# Nanobody variants against a PqqD family protein

This site on a PqqD family protein from Intrasporangiaceae mixes acidic side chains with hydrophobic ones, spread over helices, loops and a short strand. A binder has to cover the nonpolar surface without leaving charges or backbone groups buried and unpaired.

Target sequence: MSRFVVPPRVAFVVPRTDATQVFLMALPDGPPFILTDTAAVIWVLAADGETDVARAVGDVVGVPREAIVTEVEQYLRDLVSKGLLSATE

Starting nanobody (VHH): QVQLVESGGGLVQPGGSLRLSCAASGFTSDNPNINWVRQPPGKGLEWVSGINLNDGSQTYADSVEGRFTIIRDNDKKMVYLQMTSLKTEDTAVYYCARYEFIDGRLTVAHEGQGTQVTVSS

The two are predicted to dock like this:
Amino acid sequence: MSRFVVPPRVAFVVPRTDATQVFLMALPDGPPFILTDTAAVIWVLAADGETDVARAVGDVVGVPREAIVTEVEQYLRDLVSKGLLSATE
Amino acid sequence: QVQLVESGGGLVQPGGSLRLSCAASGFTSDNPNINWVRQPPGKGLEWVSGINLNDGSQTYADSVEGRFTIIRDNDKKMVYLQMTSLKTEDTAVYYCARYEFIDGRLTVAHEGQGTQVTVSS
Repeated sequence: MSRFVVPPRVAFVVPRTDATQVFLMALPDGPPFILTDTAAVIWVLAADGETDVARAVGDVVGVPREAIVTEVEQYLRDLVSKGLLSATE
Repeated sequence: QVQLVESGGGLVQPGGSLRLSCAASGFTSDNPNINWVRQPPGKGLEWVSGINLNDGSQTYADSVEGRFTIIRDNDKKMVYLQMTSLKTEDTAVYYCARYEFIDGRLTVAHEGQGTQVTVSS
């Protein structure tokens, strides 16, 4: 299982009252990104160092890891490709 | 393209049994998980059971474990949900579906209109 970190030049805000939104920007001139709903959950779990993001997402949404793992892992790869996460190995 | 069409619903008494069928065309090994989800009257979708078509591993919601069995037949491209010991709270429209990510939202993707299961005295 891959682990993720937030790249040093990515600024982020997670509203304290509702973790279903994340505001992200690659500094200094990157475009803003707004993640909502399940996408926000995925980013936050990964940024917090969760080692099995698909399982943790499944716990939040009430489905087993196996039902969603392919889609969650593809979305994590997309976040890495956009520079909003970095994979560690 | 994966297309999922379900059938086999009906009216049964409490304690009865029923088998739902899902014709699963266009399956690919990249996303092998097929799920049964249900929508009780006036409520949202509820996940029931899932199966991995590659290795046959099965998962169940706590509310149906021990009563429902999900079965694959890869040669016929079919998935079944064998339901036993049915209860009135199992009354719902049942869908055969996959989870997909659409616009940042994890979405239940299904092609069929669902199949009605009614458990009533």

All structures and binding outcomes here are computed predictions, not measurements. Residues are numbered sequentially along each chain, not by an antibody scheme. Mutations are always in the binder and are made on the working design, the best one so far.

Design 1. E100T/L106F changes two residues in CDR3, the third binding loop. The starting nanobody has no reliable placement on the target, so Glu100 and Leu106 have no assignable contacts. By the model, the variant is about as likely to bind, and it is not kept. Phe106 lies against target Thr38, Ile68, Glu71 and Val72, and Thr100 grazes target Glu71, but these contacts bring no net advantage.

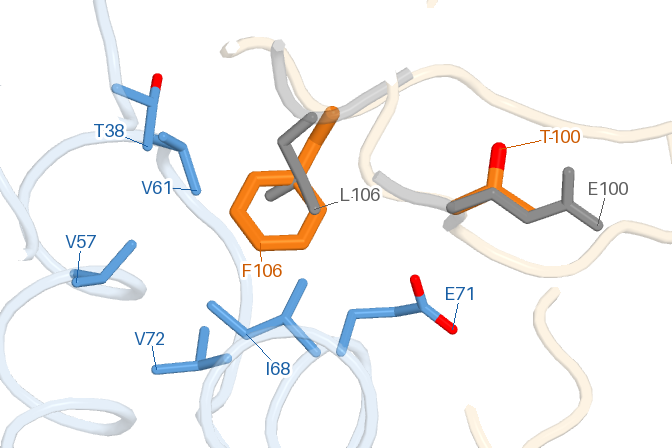
E100T/L106F near target Thr38, Ile68, Glu71 and Val72, with old side chains gray, new ones orange and target residues blue. These views use one predicted model apiece and draw its polar contacts as dashes; the text goes by what most predictions agree on, which may be fewer bonds.

Design 2. L106I moves the branch point of Leu106, which has no settled partner, closer to the backbone. The model finds this design less likely to bind than the start. Its placement is also uncertain, so contacts cannot explain the loss.

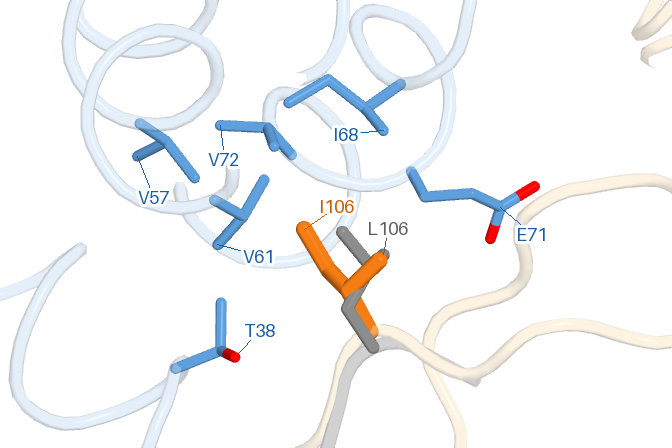
L106I with target Thr38, Val57, Val61, Ile68, Glu71 and Val72.

Design 3. T59Y/L106H puts polar rings in place of Thr59 and Leu106, both without defined contacts. Binding is predicted to be less likely. No dependable arrangement emerges, and the two effects cannot be separated.

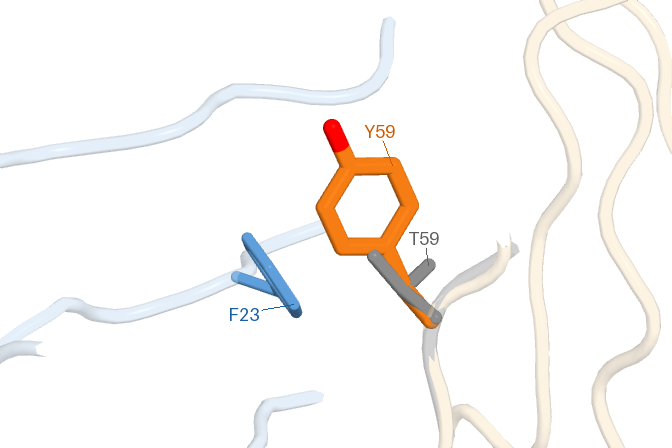
T59Y beside target Phe23, with the old binder laid onto the new pose.

Design 4. N33K/G104Y adds a positive charge at Asn33 in CDR1 and a large ring at Gly104 in CDR3, neither of which has known partners. The pair is less likely to bind, by the model. The complex remains too uncertain to show why.

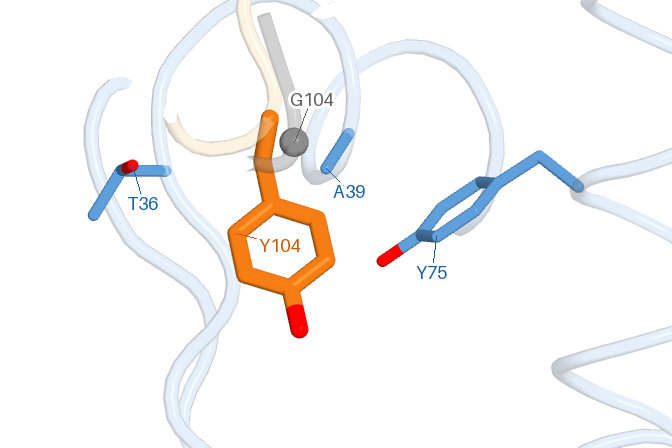
G104Y with target Thr36, Ala39 and Tyr75.

Design 5. Y99V trades the ring of Tyr99, whose contacts are undefined in the start, for a small branched side chain. The predicted chance of binding falls, and the start remains the working design. Lost nonpolar surface may be the cause, though there is no trustworthy interface to confirm it.

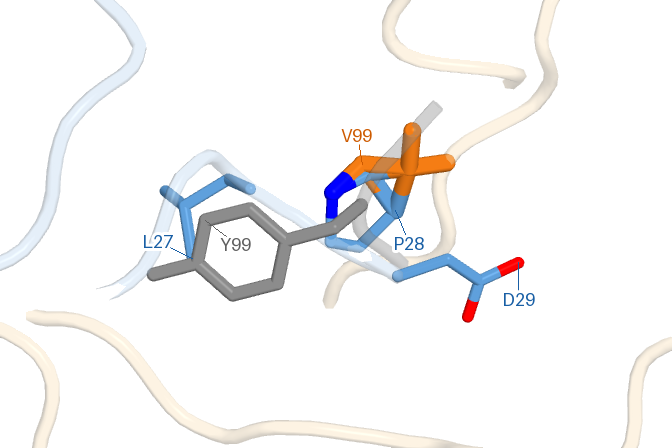
Y99V near target Leu27, Pro28 and Asp29, with the old binder laid onto the new pose.

Design 6. N33F replaces the small amide of Asn33, still without assigned contacts, with a nonpolar ring. By the model, this variant is more likely to bind, and it becomes the working design. Phe33 rests on Glu66 and Ala67 in a target helix. The ring probably covers the alanine methyl and the hydrocarbon part of the glutamate, helping to settle the binder in one orientation.

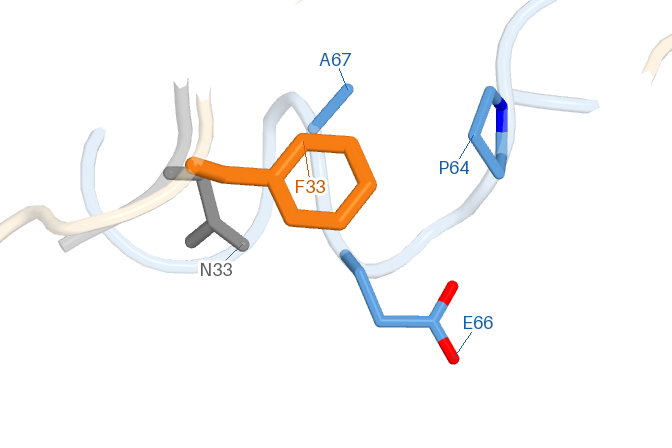
N33F with target Pro64, Glu66 and Ala67.

Design 7. D30E/F33R lengthens Asp30, which brushes target Thr70, and puts arginine where Phe33 covers target Glu66 and Ala67. The model rates the result far less likely to bind. The binder no longer has a reliable placement. A positive charge near the target glutamate seems a poor substitute for the ring, although D30E may share the blame.

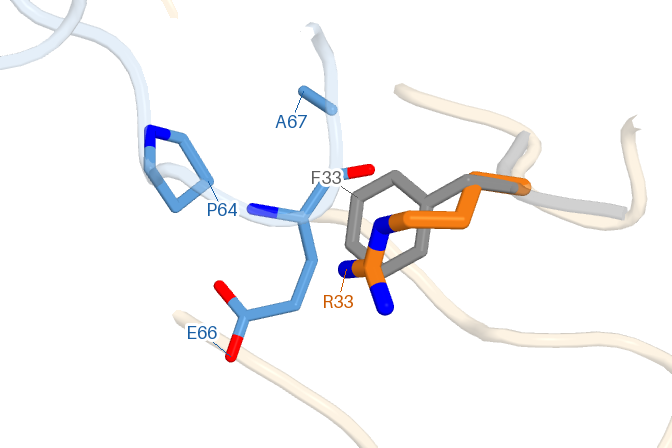
F33R near target Pro64, Glu66 and Ala67, with the variant laid onto the earlier design's pose.

Design 8. Y99V is now made with Phe33 present, where Tyr99 lies across target Val63, Ala67 and Ile68. Binding becomes far less likely in the prediction. No contacts can be assigned to Val99, which is probably too short to span this hydrophobic patch.

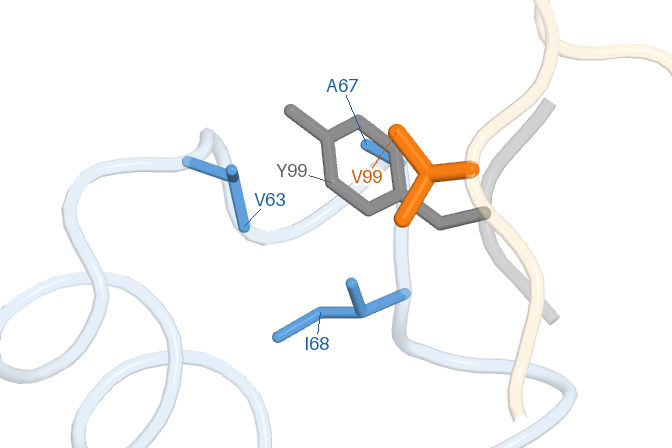
Y99V with target Val63, Ala67 and Ile68.

Design 9. Y99M/R105S removes the same ring from target Val63, Ala67 and Ile68, and shortens Arg105, which leans on target Asp37 and forms a salt bridge with it. This design is far less likely to bind, by the model. Its position on the target is unresolved. Flexible methionine may replace a flat ring poorly, and serine cannot supply the charge, so either mutation could be responsible.

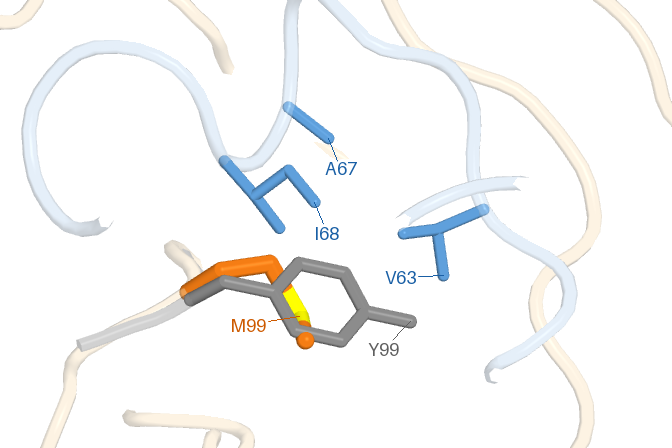
Y99M with target Val63, Ala67 and Ile68.

Design 10. F101M/G104N alters two contact residues in CDR3. Phe101 sits among target Thr38, Ala39, Ile42, Glu71 and Tyr75, with a hydrogen bond from its backbone to Glu71, while Gly104 pairs backbone to backbone with target Ala39. The model finds the variant far more likely to bind, and both mutations are carried forward. Met101 keeps the ring's partners. Asn104 retains the bond to target Ala39, rests against that residue and adds a backbone pairing with target Thr38. Binder Asn31 and Glu100 also come to lie on target Thr70 and Glu71, respectively. A pliable methionine and the extra hydrogen bond may seat the loop more closely, but neither mutation can be credited alone.

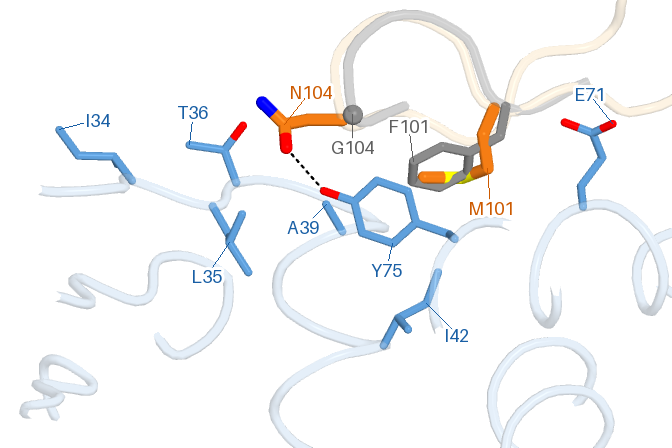
F101M/G104N with target Thr36, Ala39, Ile42, Glu71 and Tyr75.

Design 11. T107G/V108P changes Thr107 and Val108, neither of which touches the target consistently. The predicted likelihood of binding rises, making this the working design. Gly107 and Pro108 make no lasting contact either. However, binder Asn104 gains a hydrogen bond to the backbone of target Thr36, and binder Leu106 meets target Glu71 as binder Glu100 leaves it. Glycine allows unusual backbone angles and proline restricts them, so the pair plausibly acts by reshaping the loop.

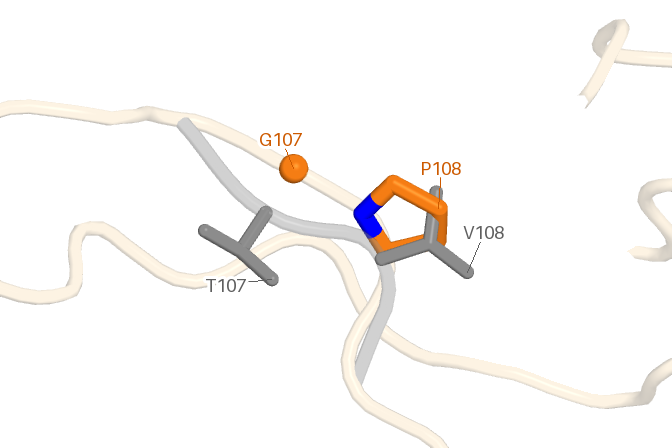
T107G/V108P, with no target residue close enough to be drawn.

Design 12. F33K exchanges the ring lying on target Glu66 and Ala67 for a flexible, charged chain. By the model, it is far less likely to bind. Lys33 hydrogen-bonds to the backbone of target Glu66, but the ring's packing is gone, and binder Tyr99 loses target Ala67. This single mutation suggests that nonpolar coverage here is worth more than a hydrogen bond and also supports neighboring contacts.

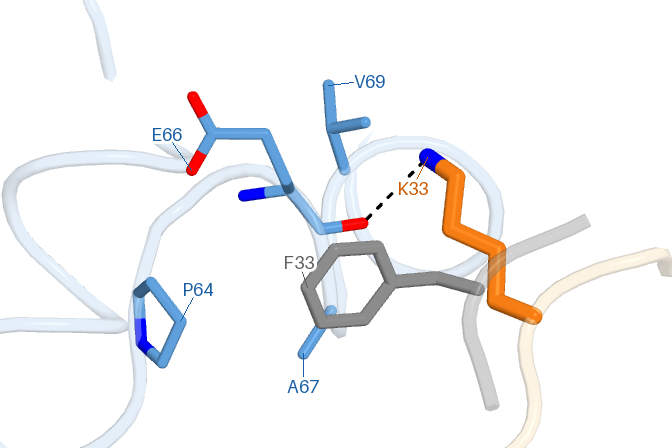
F33K with target Pro64, Glu66, Ala67 and Val69.

Design 13. D30L/F33K again replaces the ring on target Glu66 and Ala67, and puts leucine at Asp30, whose backbone bonds to target Thr70. The combination is predicted to be far less likely to bind than the working design. It has no dependable placement. F33K is costly alone, and the leucine evidently does not rescue it.

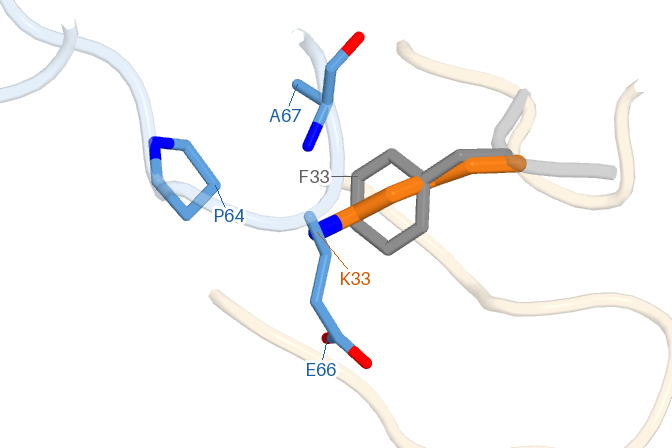
F33K near target Pro64, Glu66 and Ala67, with the variant laid onto the earlier design's pose.

Design 14. F33Y/N35T adds a hydroxyl to the ring covering target Glu66 and Ala67, and changes Asn35, which only just reaches that alanine. The modelled chance of binding drops sharply. The new contacts cannot be established. The hydroxyl may crowd the interface or be buried without a partner, but the accompanying N35T leaves the case against tyrosine open.

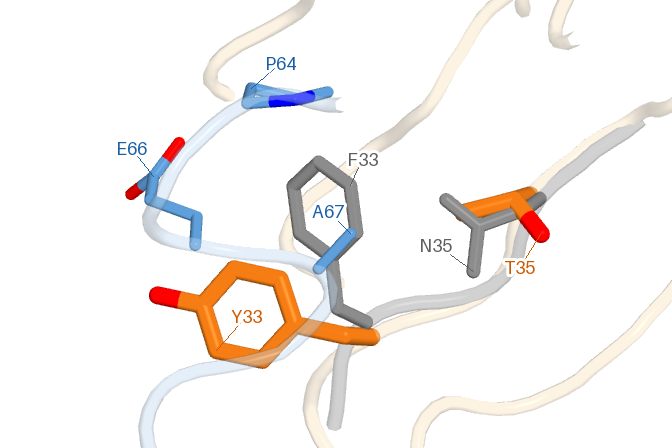
F33Y/N35T near target Pro64, Glu66 and Ala67, with the variant laid onto the earlier design's pose.

Design 15. M101L/R105K changes Met101, which contacts target Ala39, Ile42, Glu71 and Tyr75, and Arg105, the salt-bridge partner of target Asp37. The model finds binding about equally likely, so the working design stays. Leu101 keeps the backbone bond to target Glu71 but packs only against Tyr75. Lys105 preserves the salt bridge, while binder Asn104 loses a hydrogen bond to target Thr36. Both positions appear to tolerate similar chemistry, though the contacts do not explain why the losses cost so little.

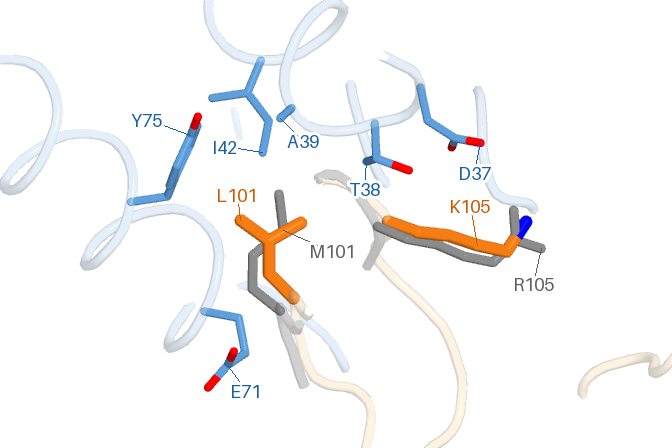
M101L/R105K with target Asp37, Ala39, Ile42, Glu71 and Tyr75.

Design 16. S57H/R105K enlarges Ser57, which has no regular target partner, and again replaces the arginine paired with target Asp37. The predicted likelihood of binding is essentially unchanged, and neither mutation is kept. His57 hydrogen-bonds to target Glu66, while Lys105 touches target Asp37 without a salt bridge. The gain and loss may cancel, or both may be minor.

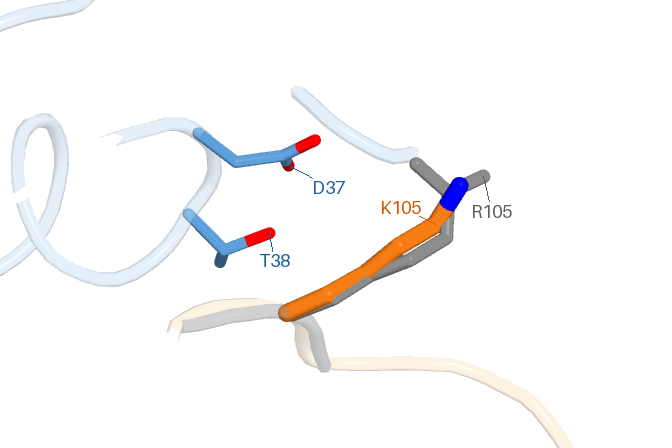
R105K with target Asp37 and Thr38.

Design 17. N104L puts a similarly sized hydrocarbon in place of the amide of Asn104. That residue rests on target Thr36 and Ala39, hydrogen-bonds to Thr36, and pairs with the target backbone at Thr38 and Ala39. The variant is far less likely to bind, by the model. It cannot be placed reliably. Leucine's side chain makes no hydrogen bonds, and it may also resist a turn shape that asparagine and glycine adopt readily.

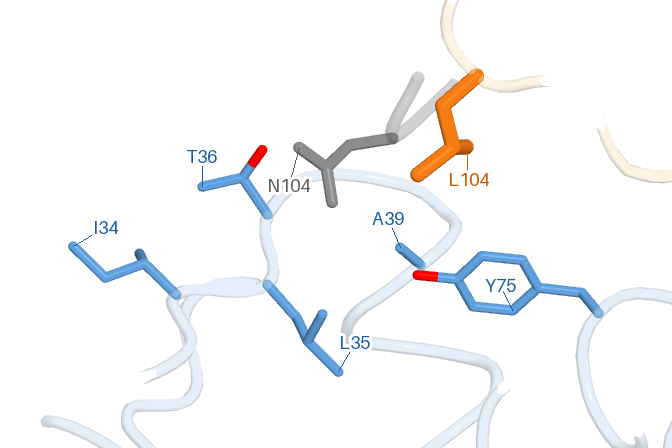
N104L near target Ile34, Leu35, Thr36, Ala39 and Tyr75, with the variant laid onto the earlier design's pose.

The best overall is design 11, which carries N33F/F101M/G104N/T107G/V108P. By the model, it is far more likely to bind than the start, although its interface is predicted with only moderate confidence.

Final sequence: QVQLVESGGGLVQPGGSLRLSCAASGFTSDNPFINWVRQPPGKGLEWVSGINLNDGSQTYADSVEGRFTIIRDNDKKMVYLQMTSLKTEDTAVYYCARYEMIDNRLGPAHEGQGTQVTVSS

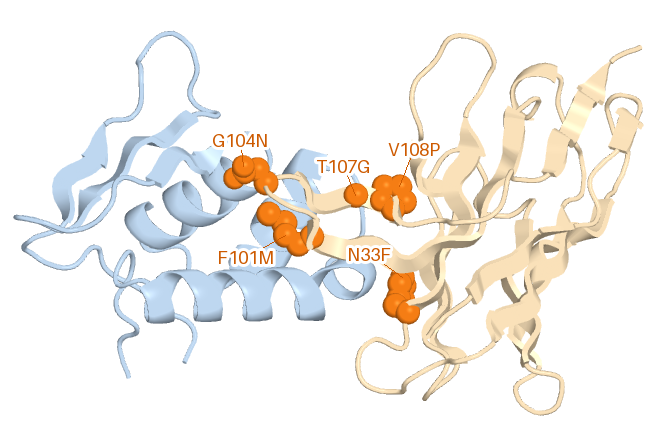
The final complex, with the target pale blue, the binder pale orange and side chains that differ from the start as orange spheres.

Against this target, the predictions favor aromatic cover for the stretch from Val63 to Ile68. Binder Phe33 lies on target Glu66 and Ala67, binder Tyr99 on target Val63, Ala67 and Ile68, and binder Trp47, which was never varied, on target Val63 and Pro64. Binder Asp30 and Asn31 meet target Thr70 nearby.

In CDR3, the predictions favor methionine or leucine at 101 facing target Tyr75, and asparagine at 104 to hydrogen-bond with target Thr36, Thr38 and Ala39. They also support arginine or lysine at 105 beside target Asp37, Leu106 against target Thr38, Ile68 and Glu71, and the Gly107 and Pro108 pair, probably for loop shape. The changes to avoid are a positive charge at binder position 33 despite the acidic surroundings, a small side chain at 99, and a hydrophobic one such as leucine at 104.